# Single-residue swaps in a nanobody against a Sphingomonas lysozyme

The target was a lysozyme from an unclassified Sphingomonas. The site was largely helical, combining nonpolar side chains with an arginine-rich stretch.

Target sequence: MVGILTICDGDTANVKAGQVETRAGCQARLERQILAHAQPVMACIPQLAAPGIDYQRWAAISLAYNVGTSAVCKSSMARHFRAGRWRQGCNAILMWNRAGGRVVRGLTLRRERERAICLRGL

Starting nanobody (VHH) sequence: QVQLQESGGGLVQAGGSLRLSCAAAGRTYGLFEVGWFRQAPGKEREFVGTMYWMFNIPYYADSVKGRFIISRDNAKNTVYLQMNSLKPEDTAVYYCAAESFPGMGEGEYQYWGQGTQVTVSS

A model of the two together, with the target as the first chain:
Amino acid sequence: MVGILTICDGDTANVKAGQVETRAGCQARLERQILAHAQPVMACIPQLAAPGIDYQRWAAISLAYNVGTSAVCKSSMARHFRAGRWRQGCNAILMWNRAGGRVVRGLTLRRERERAICLRGL
Amino acid sequence: QVQLQESGGGLVQAGGSLRLSCAAAGRTYGLFEVGWFRQAPGKEREFVGTMYWMFNIPYYADSVKGRFIISRDNAKNTVYLQMNSLKPEDTAVYYCAAESFPGMGEGEYQYWGQGTQVTVSS
């Protein structure tokens, strides 16, 4: 068992003695980090608040984890989602497959999996 | 930094089952995706399946759908790959890979384990 001072991550210098993170506390911390990326994306793509598009909402938030909120807000995905073109916005995920100016196969495959999830329910 | 260690590999007869574990240590509270890959001798590493955190969205390669199940124990920072109905074609070194906040934006996954051997005899 990891010591009482660290229960969610393996290392934190700021945990005070007697501080205990429950399983619910660890989940809440992860949720706050997800929301920190979700709120800026939701602000720049208000259409993500619509019902029935949970996978598309996930896709925008997930892409922002990888490429940053500003990049997503300026992206082709964002333009399509604002126009209600959900399928086209999901397809735009494939454009995020470059590193160092070159297409990377492993990144393309990762984007294809994310696109497949984004298209669910459409 | 996150360190990943796979375990649970071994020799099993076709039709059998194994459960692999991926133990995460270090700064694990930001993990948002953990996936499994495998590599057979002389072949390219291939995707097996992944789990997206907080939305509990699994995604599996077609070759393992219905036979393999990814699950997580947040209290232990451990991800499992339950492999059922194993075939000789599943013989490979299995690797876990993980992504955490903030994402790299450029590469596949930030963290990789050392691998565990699975051998399925006919």
């Amino acid at each position: 068992m990891v010591g009482i001072l660290t229960i969610c991550d393996g290392d934190t210098a700021n945990v005070k003695a007697g501080q205990v993170e429950t399983r619910a506390g660890c989940q809440a911390r992860l949720e706050r980090q997800i929301l920190a990326h979700a709120q800026p994306v939701m602000a720049c793509i208000p259409q993500l608040a619509a019902p029935g598009i949970d996978y598309q909402r996930w896709a925008a938030i997930s892409l922002a984890y990888n490429v940053g909120t500003s990049a997503v807000c300026k992206s082709s995905m964002a333009r399509h989602f604002r126009a209600g073109r959900w399928r086209q916005g999901c397809n735009a995920i494939l454009m995020w497959n470059r590193a160092g100016g070159r297409v990377v196969r492993g990144l393309t495959l990762r984007r294809e999996r994310e696109r497949a999830i984004c298209l669910r329910g459409l | 930094q996150v360190q990943l260690q796979e375990s649970g590999g071994g020799l099993v007869q076709a039709g059998g089952s194994l459960r692999l574990s991926c133990a995460a240590a270090g700064r694990t509270y930001g993990l948002f995706e953990v996936g499994w890959f495998r590599q057979a001798p002389g072949k390219e590493r291939e995707f097996v399946g992944t789990m997206y955190w907080m939305f509990n969205i699994p995604y599996y390669a077609d070759s393992v759908k219905g036979r393999f199940i990814i699950s997580r124990d947040n209290a232990k920072n451990t991800v499992y790959l339950q492999m059922n109905s194993l075939k000789p074609e599943d013989t490979a070194v299995y690797y876990c890979a993980a992504e955490s906040f903030p994402g790299m934006g450029e590469g596949e996954y930030q963290y990789w384990g050392q691998g565990t051997q699975v051998t399925v005899s006919s």

All structures and outcomes were computed by structure prediction, and binding was never measured. Each step made one swap in the binder and was compared with the parent sequence, the best design up to that point. Numbering is sequential along each chain and follows no antibody scheme.

## Step 1: G103H

Binder Gly103 in CDR3 shared a backbone hydrogen bond with target Tyr65. Histidine was predicted to be neutral, and the parent sequence stood. His103 hydrogen-bonded to the backbone of target Tyr65 and Asn66 and lay against Asn66, apparently an even trade.

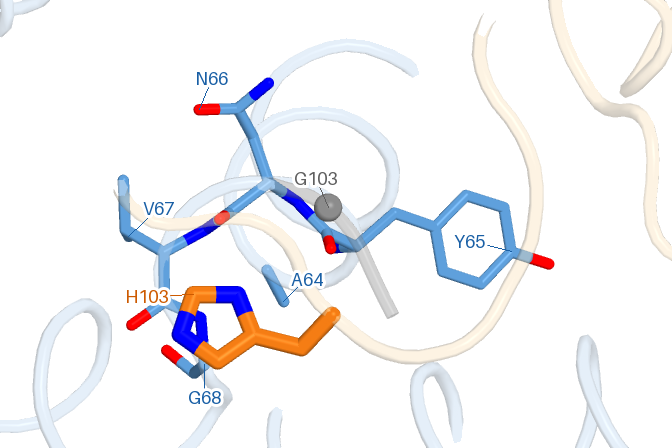
G103H near target Tyr65 and Asn66, with the old binder overlaid on the new pose (old side chain gray, new orange, target blue). Only one of the repeated predictions is pictured each time, with dashes for its possible hydrogen bonds; some don't hold up in repeat predictions, and the text doesn't count them.

## Step 2: Y29M

In CDR1, binder Tyr29 only grazed target Gln33. The methionine variant was inferior by the score and was discarded. Met29 found no stable partner and the binder shifted, gaining a salt bridge from its Arg27 to target Asp9 but losing packing at its Phe32, Glu106 and Tyr109. Those losses may have outweighed the gain.

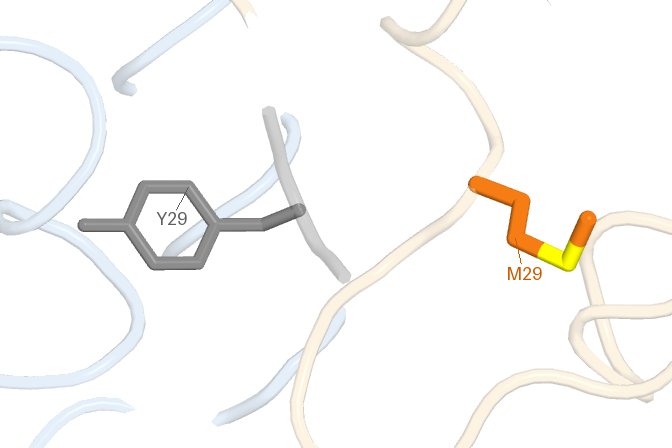
Y29M, with the binders overlaid and no target residue near enough to draw.

## Step 3: F55W

Binder Phe55 in CDR2 rested on target Trp58. Tryptophan left the score about level and was not adopted. The larger ring also reached target Ile34 and Ile61, a gain perhaps offset by the loss of binder Gly103's backbone hydrogen bond.

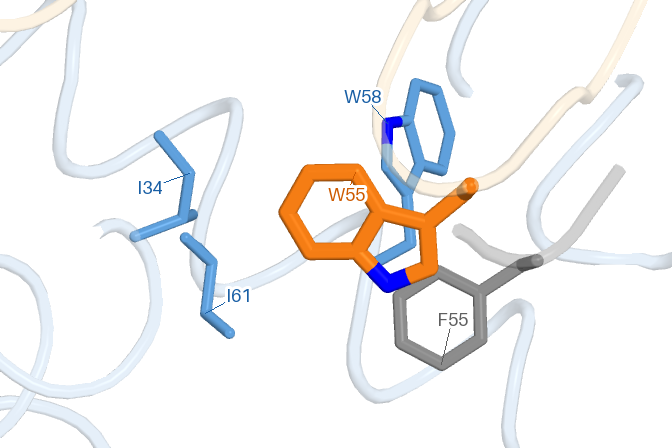
F55W with target Ile34, Trp58 and Ile61.

## Step 4: E106I

Binder Glu106 in CDR3 lay against target Ala99. The swap to isoleucine was predicted to be neutral and was not kept. Ile106 made the same contact, suggesting that the charge mattered little here.

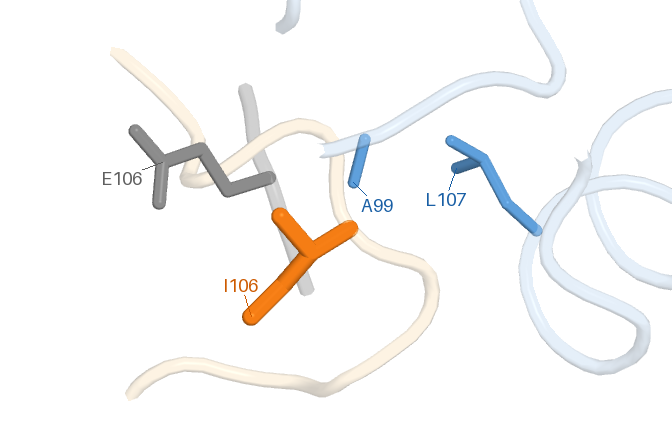
E106I with target Ala99 and Leu107.

## Step 5: Y59D

Binder Tyr59 in CDR2 covered target Arg113, Ala116 and Ile117. Aspartate was predicted to be strongly deleterious and was rejected. The binder could no longer be placed reliably. A short carboxylate probably could not replace the ring's broad surface, even beside an arginine.

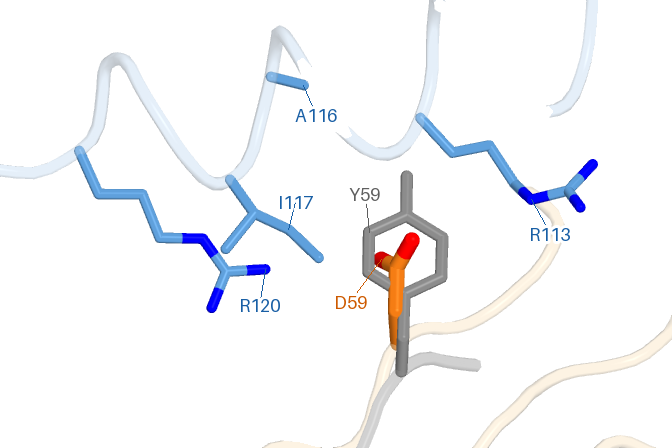
Y59D with target Arg113, Ala116 and Ile117.

## Step 6: Y109E

In CDR3, binder Tyr109 leaned on target Arg110 and hydrogen-bonded to Arg113. Glutamate was far inferior by the score and was dropped. No dependable pose emerged, suggesting that opposite charge alone was a poor substitute for tyrosine against these arginines.

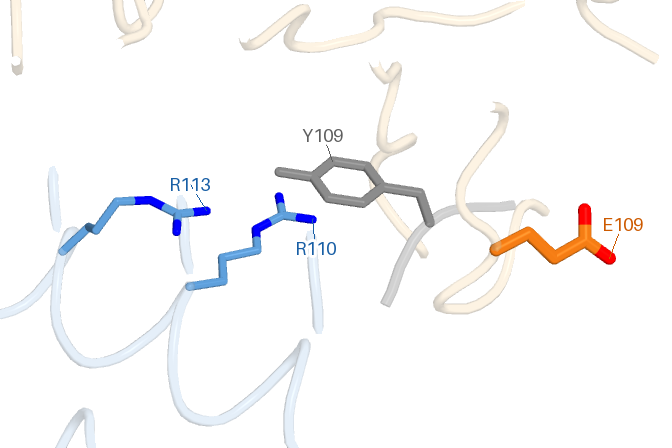
Y109E with target Arg110 and Arg113.

## Step 7: G105N

Binder Gly105 in CDR3 formed a backbone hydrogen bond with target Asn66. Asparagine was predicted to be beneficial, and G105N entered the parent sequence. In a shifted pose, Asn105 packed against target Leu107 and hydrogen-bonded to Arg111, while binder Phe55 reached target Ile61 and binder Glu106 left target Ala99. The amide side chain likely supplied an anchor that glycine could not.

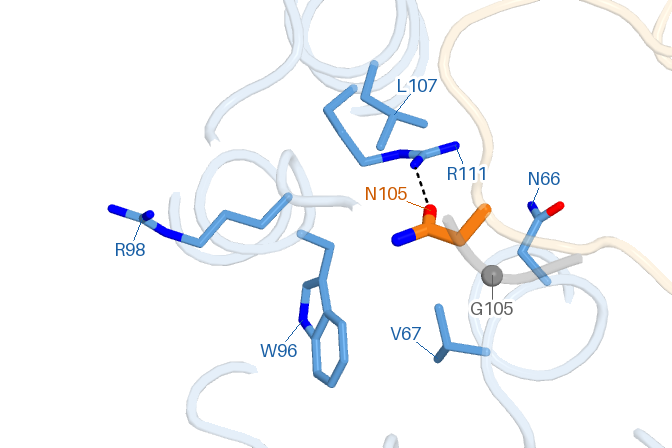
G105N with target Asn66, Leu107 and Arg111.

## Step 8: Y29W

Binder Tyr29 now contacted target Cys8, Arg29 and Gln33. By the score, tryptophan was inferior, and it was set aside. Trp29 kept target Cys8 but exchanged the other partners for Asp9, Cys26 and Leu30. These contacts did not explain the decline.

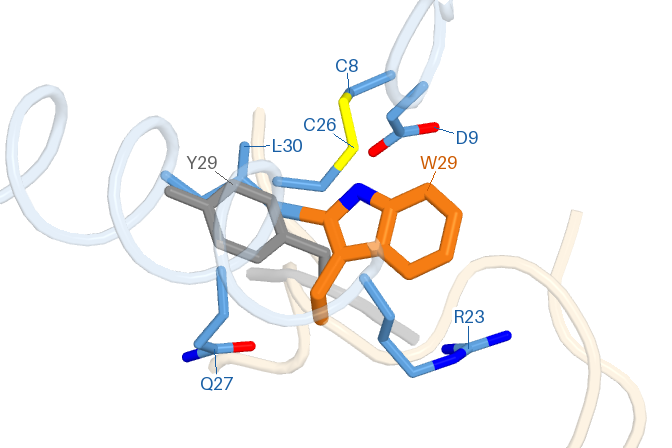
Y29W, binders overlaid, with target Cys8, Asp9, Cys26 and Leu30.

## Step 9: F101E

Binder Phe101 in CDR3 sat against target Gln33, His37 and Tyr65. Glutamate was predicted to be deleterious and was not retained. Glu101 merely brushed target Tyr65, and the pose moved, engaging binder Trp53 but detaching binder Tyr109 from target Arg110 and Arg113. Loss of the ring's packing was the likely cause.

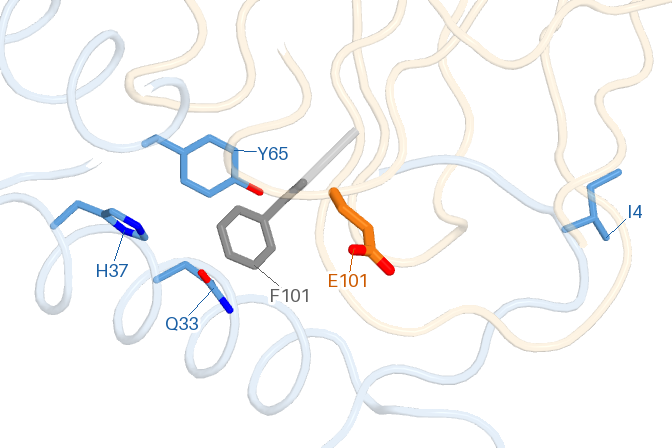
F101E with target Gln33, His37 and Tyr65.

## Step 10: Y59F

This swap removed the hydroxyl from binder Tyr59, which lay on target Arg113, Ala116 and Ile117. The variant was far inferior by the score and was rejected. Phe59 kept those partners, but the pose shifted: binder Asn105 lost target Leu107 and Arg111, and binder Phe55 lost target Ile61. The hydroxyl seemed important, although its local contacts did not show why.

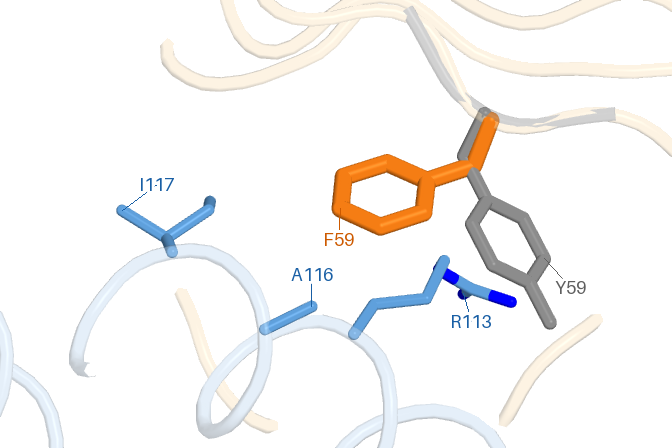
Y59F, binders overlaid, with target Arg113, Ala116 and Ile117.

## Step 11: Y52A

Binder Tyr52 in CDR2 bridged target Trp58 and Ile117. Truncation to alanine was predicted to be strongly deleterious, so tyrosine stayed. Ala52 reached only Trp58, and the binder moved, losing its Asn105 contacts and the packing of its Phe55 on target Ile61. The ring probably braced the pose.

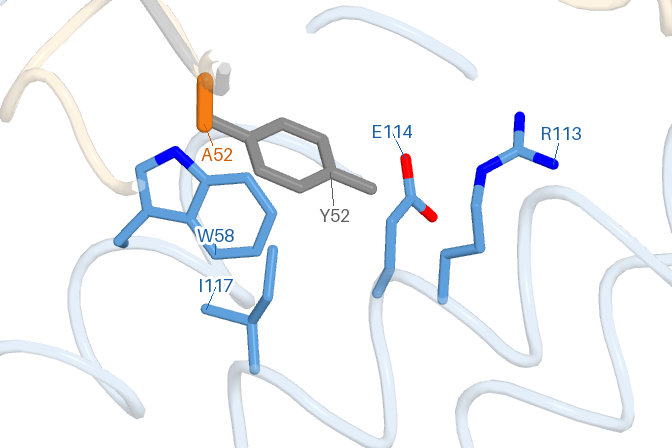
Y52A with target Trp58 and Ile117.

## Step 12: F101V

Valine replaced binder Phe101, the neighbor of target Gln33, His37 and Tyr65. The result was inferior by the score and was discarded. Val101 retained only Tyr65, and the binder repositioned, gaining contacts through its Ala24 and Leu31 while losing packing at its Phe32, Phe55 and Asn105. Together with F101E, this suggested a need for a large ring.

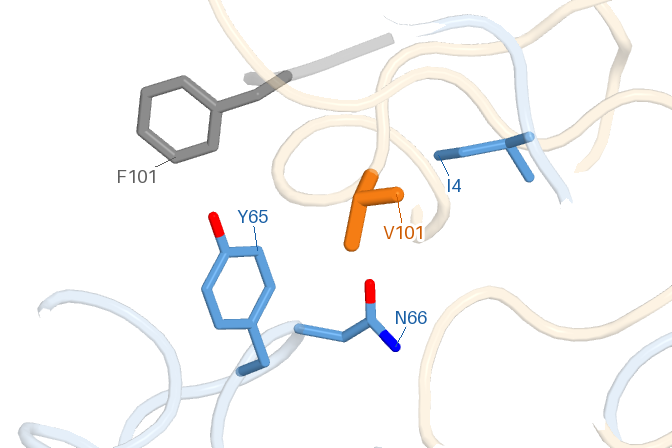
F101V, binders overlaid, with target Ile4, Tyr65 and Asn66.

## Step 13: F55W

With G105N present, binder Phe55 touched target Trp58 and Ile61. Tryptophan was again predicted to be neutral, leaving the parent sequence unchanged. Trp55 added target Ile34, but the extra surface apparently contributed little.

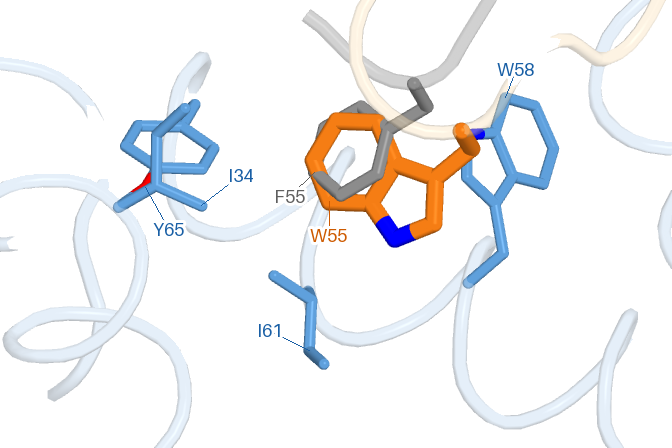
F55W with target Ile34, Trp58, Ile61 and Tyr65.

## Step 14: I57Q

Binder Ile57 in CDR2 nestled against target Trp58 and Ile117. Glutamine was predicted to be strongly deleterious and was dropped. The prediction gave no trustworthy placement, plausibly because a polar amide is costly to bury on this hydrophobic patch.

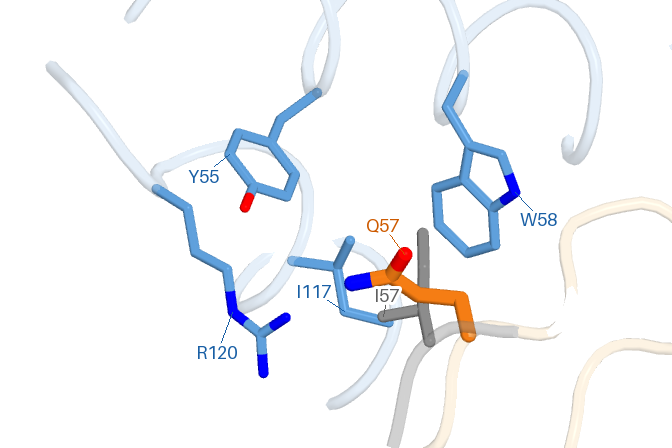
I57Q with target Tyr55, Trp58 and Ile117.

## Step 15: M54L

Binder Met54 in CDR2 contacted target Leu30 and Ile34. Leucine was superior by the score, and M54L joined G105N in the parent sequence. Leu54 packed against target Trp58 and Ile61 and made a backbone hydrogen bond to Trp58, while binder Phe55 gave up Ile61. The compact, branched side chain may have seated the loop better on this helix.

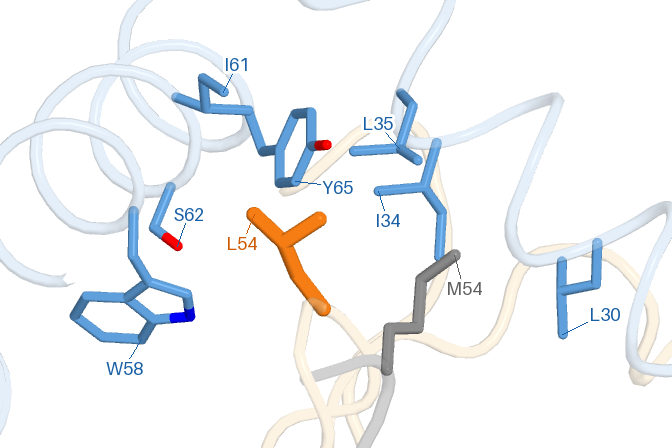
M54L with target Leu30, Ile34, Trp58 and Ile61.

## Step 16: G107F

Binder Gly107 in CDR3 skimmed target Val104, Gly106, Leu107 and Arg110. Phenylalanine was far inferior by the score and was rejected. The ring settled on target Ala99 in a displaced pose, in which binder Glu33 gained a salt bridge to target Arg110. The original pose probably had no room for such bulk, or relied on glycine's flexibility.

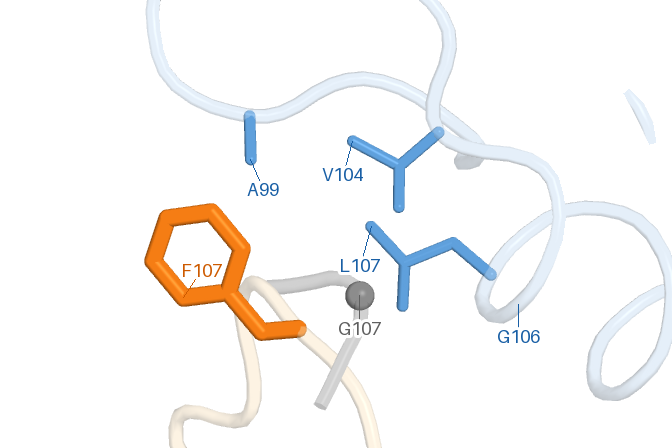
G107F with target Ala99, Val104, Gly106 and Leu107.

## Step 17: L54I

Binder Leu54 rested on target Trp58 and Ile61, with a backbone hydrogen bond to Trp58. Its isomer isoleucine was predicted to be deleterious and was not kept. Ile54 preserved these contacts and added target Tyr65, but binder Tyr29 lost target Cys8. Branching nearer the backbone may have fitted less well, though the local contacts showed no defect.

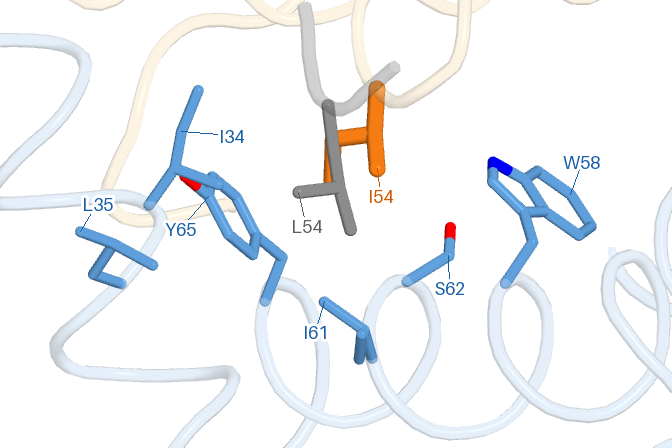
L54I with target Trp58, Ile61 and Tyr65.

## Step 18: I57V

Binder Ile57 now touched target Tyr55, Trp58 and Ile117. Valine was inferior by the score, so isoleucine remained. One carbon smaller, Val57 no longer reached Tyr55. The penalty was milder than with glutamine, consistent with a position that favored both hydrophobicity and sufficient size.

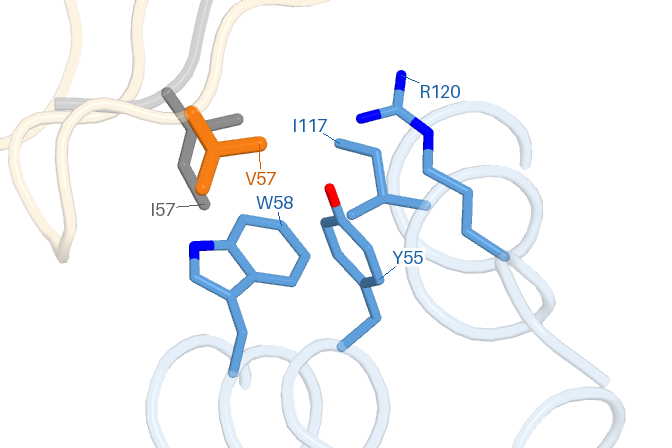
I57V with target Tyr55, Trp58 and Ile117.

## Final design: M54L and G105N

The best design carried M54L and G105N. It was far superior to the starting nanobody by the score, and its interface was predicted with confidence.

Final sequence: QVQLQESGGGLVQAGGSLRLSCAAAGRTYGLFEVGWFRQAPGKEREFVGTMYWLFNIPYYADSVKGRFIISRDNAKNTVYLQMNSLKPEDTAVYYCAAESFPGMNEGEYQYWGQGTQVTVSS

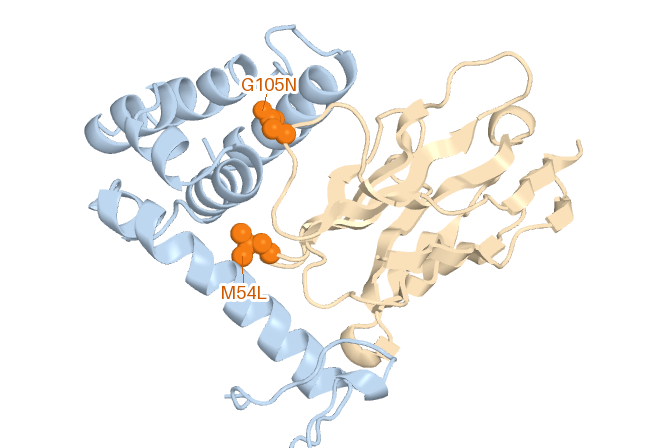
The final complex, with the target pale blue, the binder pale orange and the changed side chains as orange spheres.

## What the predictions favored

The predictions favored a hydrophobic CDR2 face against target Trp58, Ile61 and Ile117. On the binder, this meant tyrosine at 52, leucine over methionine or isoleucine at 54, phenylalanine or tryptophan at 55, and isoleucine at 57. Binder Tyr59, hydroxyl included, was preferred along target Arg113, Ala116 and Ile117.

In CDR3, they favored binder Phe101 against target Tyr65, binder Asn105 reaching target Leu107 and Arg111, and binder Tyr109 against target Arg110 and Arg113. In CDR1, tyrosine was preferred to either alternative at 29. Salt bridges from binder Glu44 and Glu99 to target Arg105 and Arg110, respectively, appeared in the final model but were not tested. Binder positions 103 and 106 each tolerated the one swap tried.

The changes to avoid, by these predictions, were replacing interface rings with acids, even near arginines; shrinking binder residues 52, 57 or 101; putting a polar side chain at 57; and adding a bulky ring at binder Gly107. Extra contacts alone did not reliably improve a design.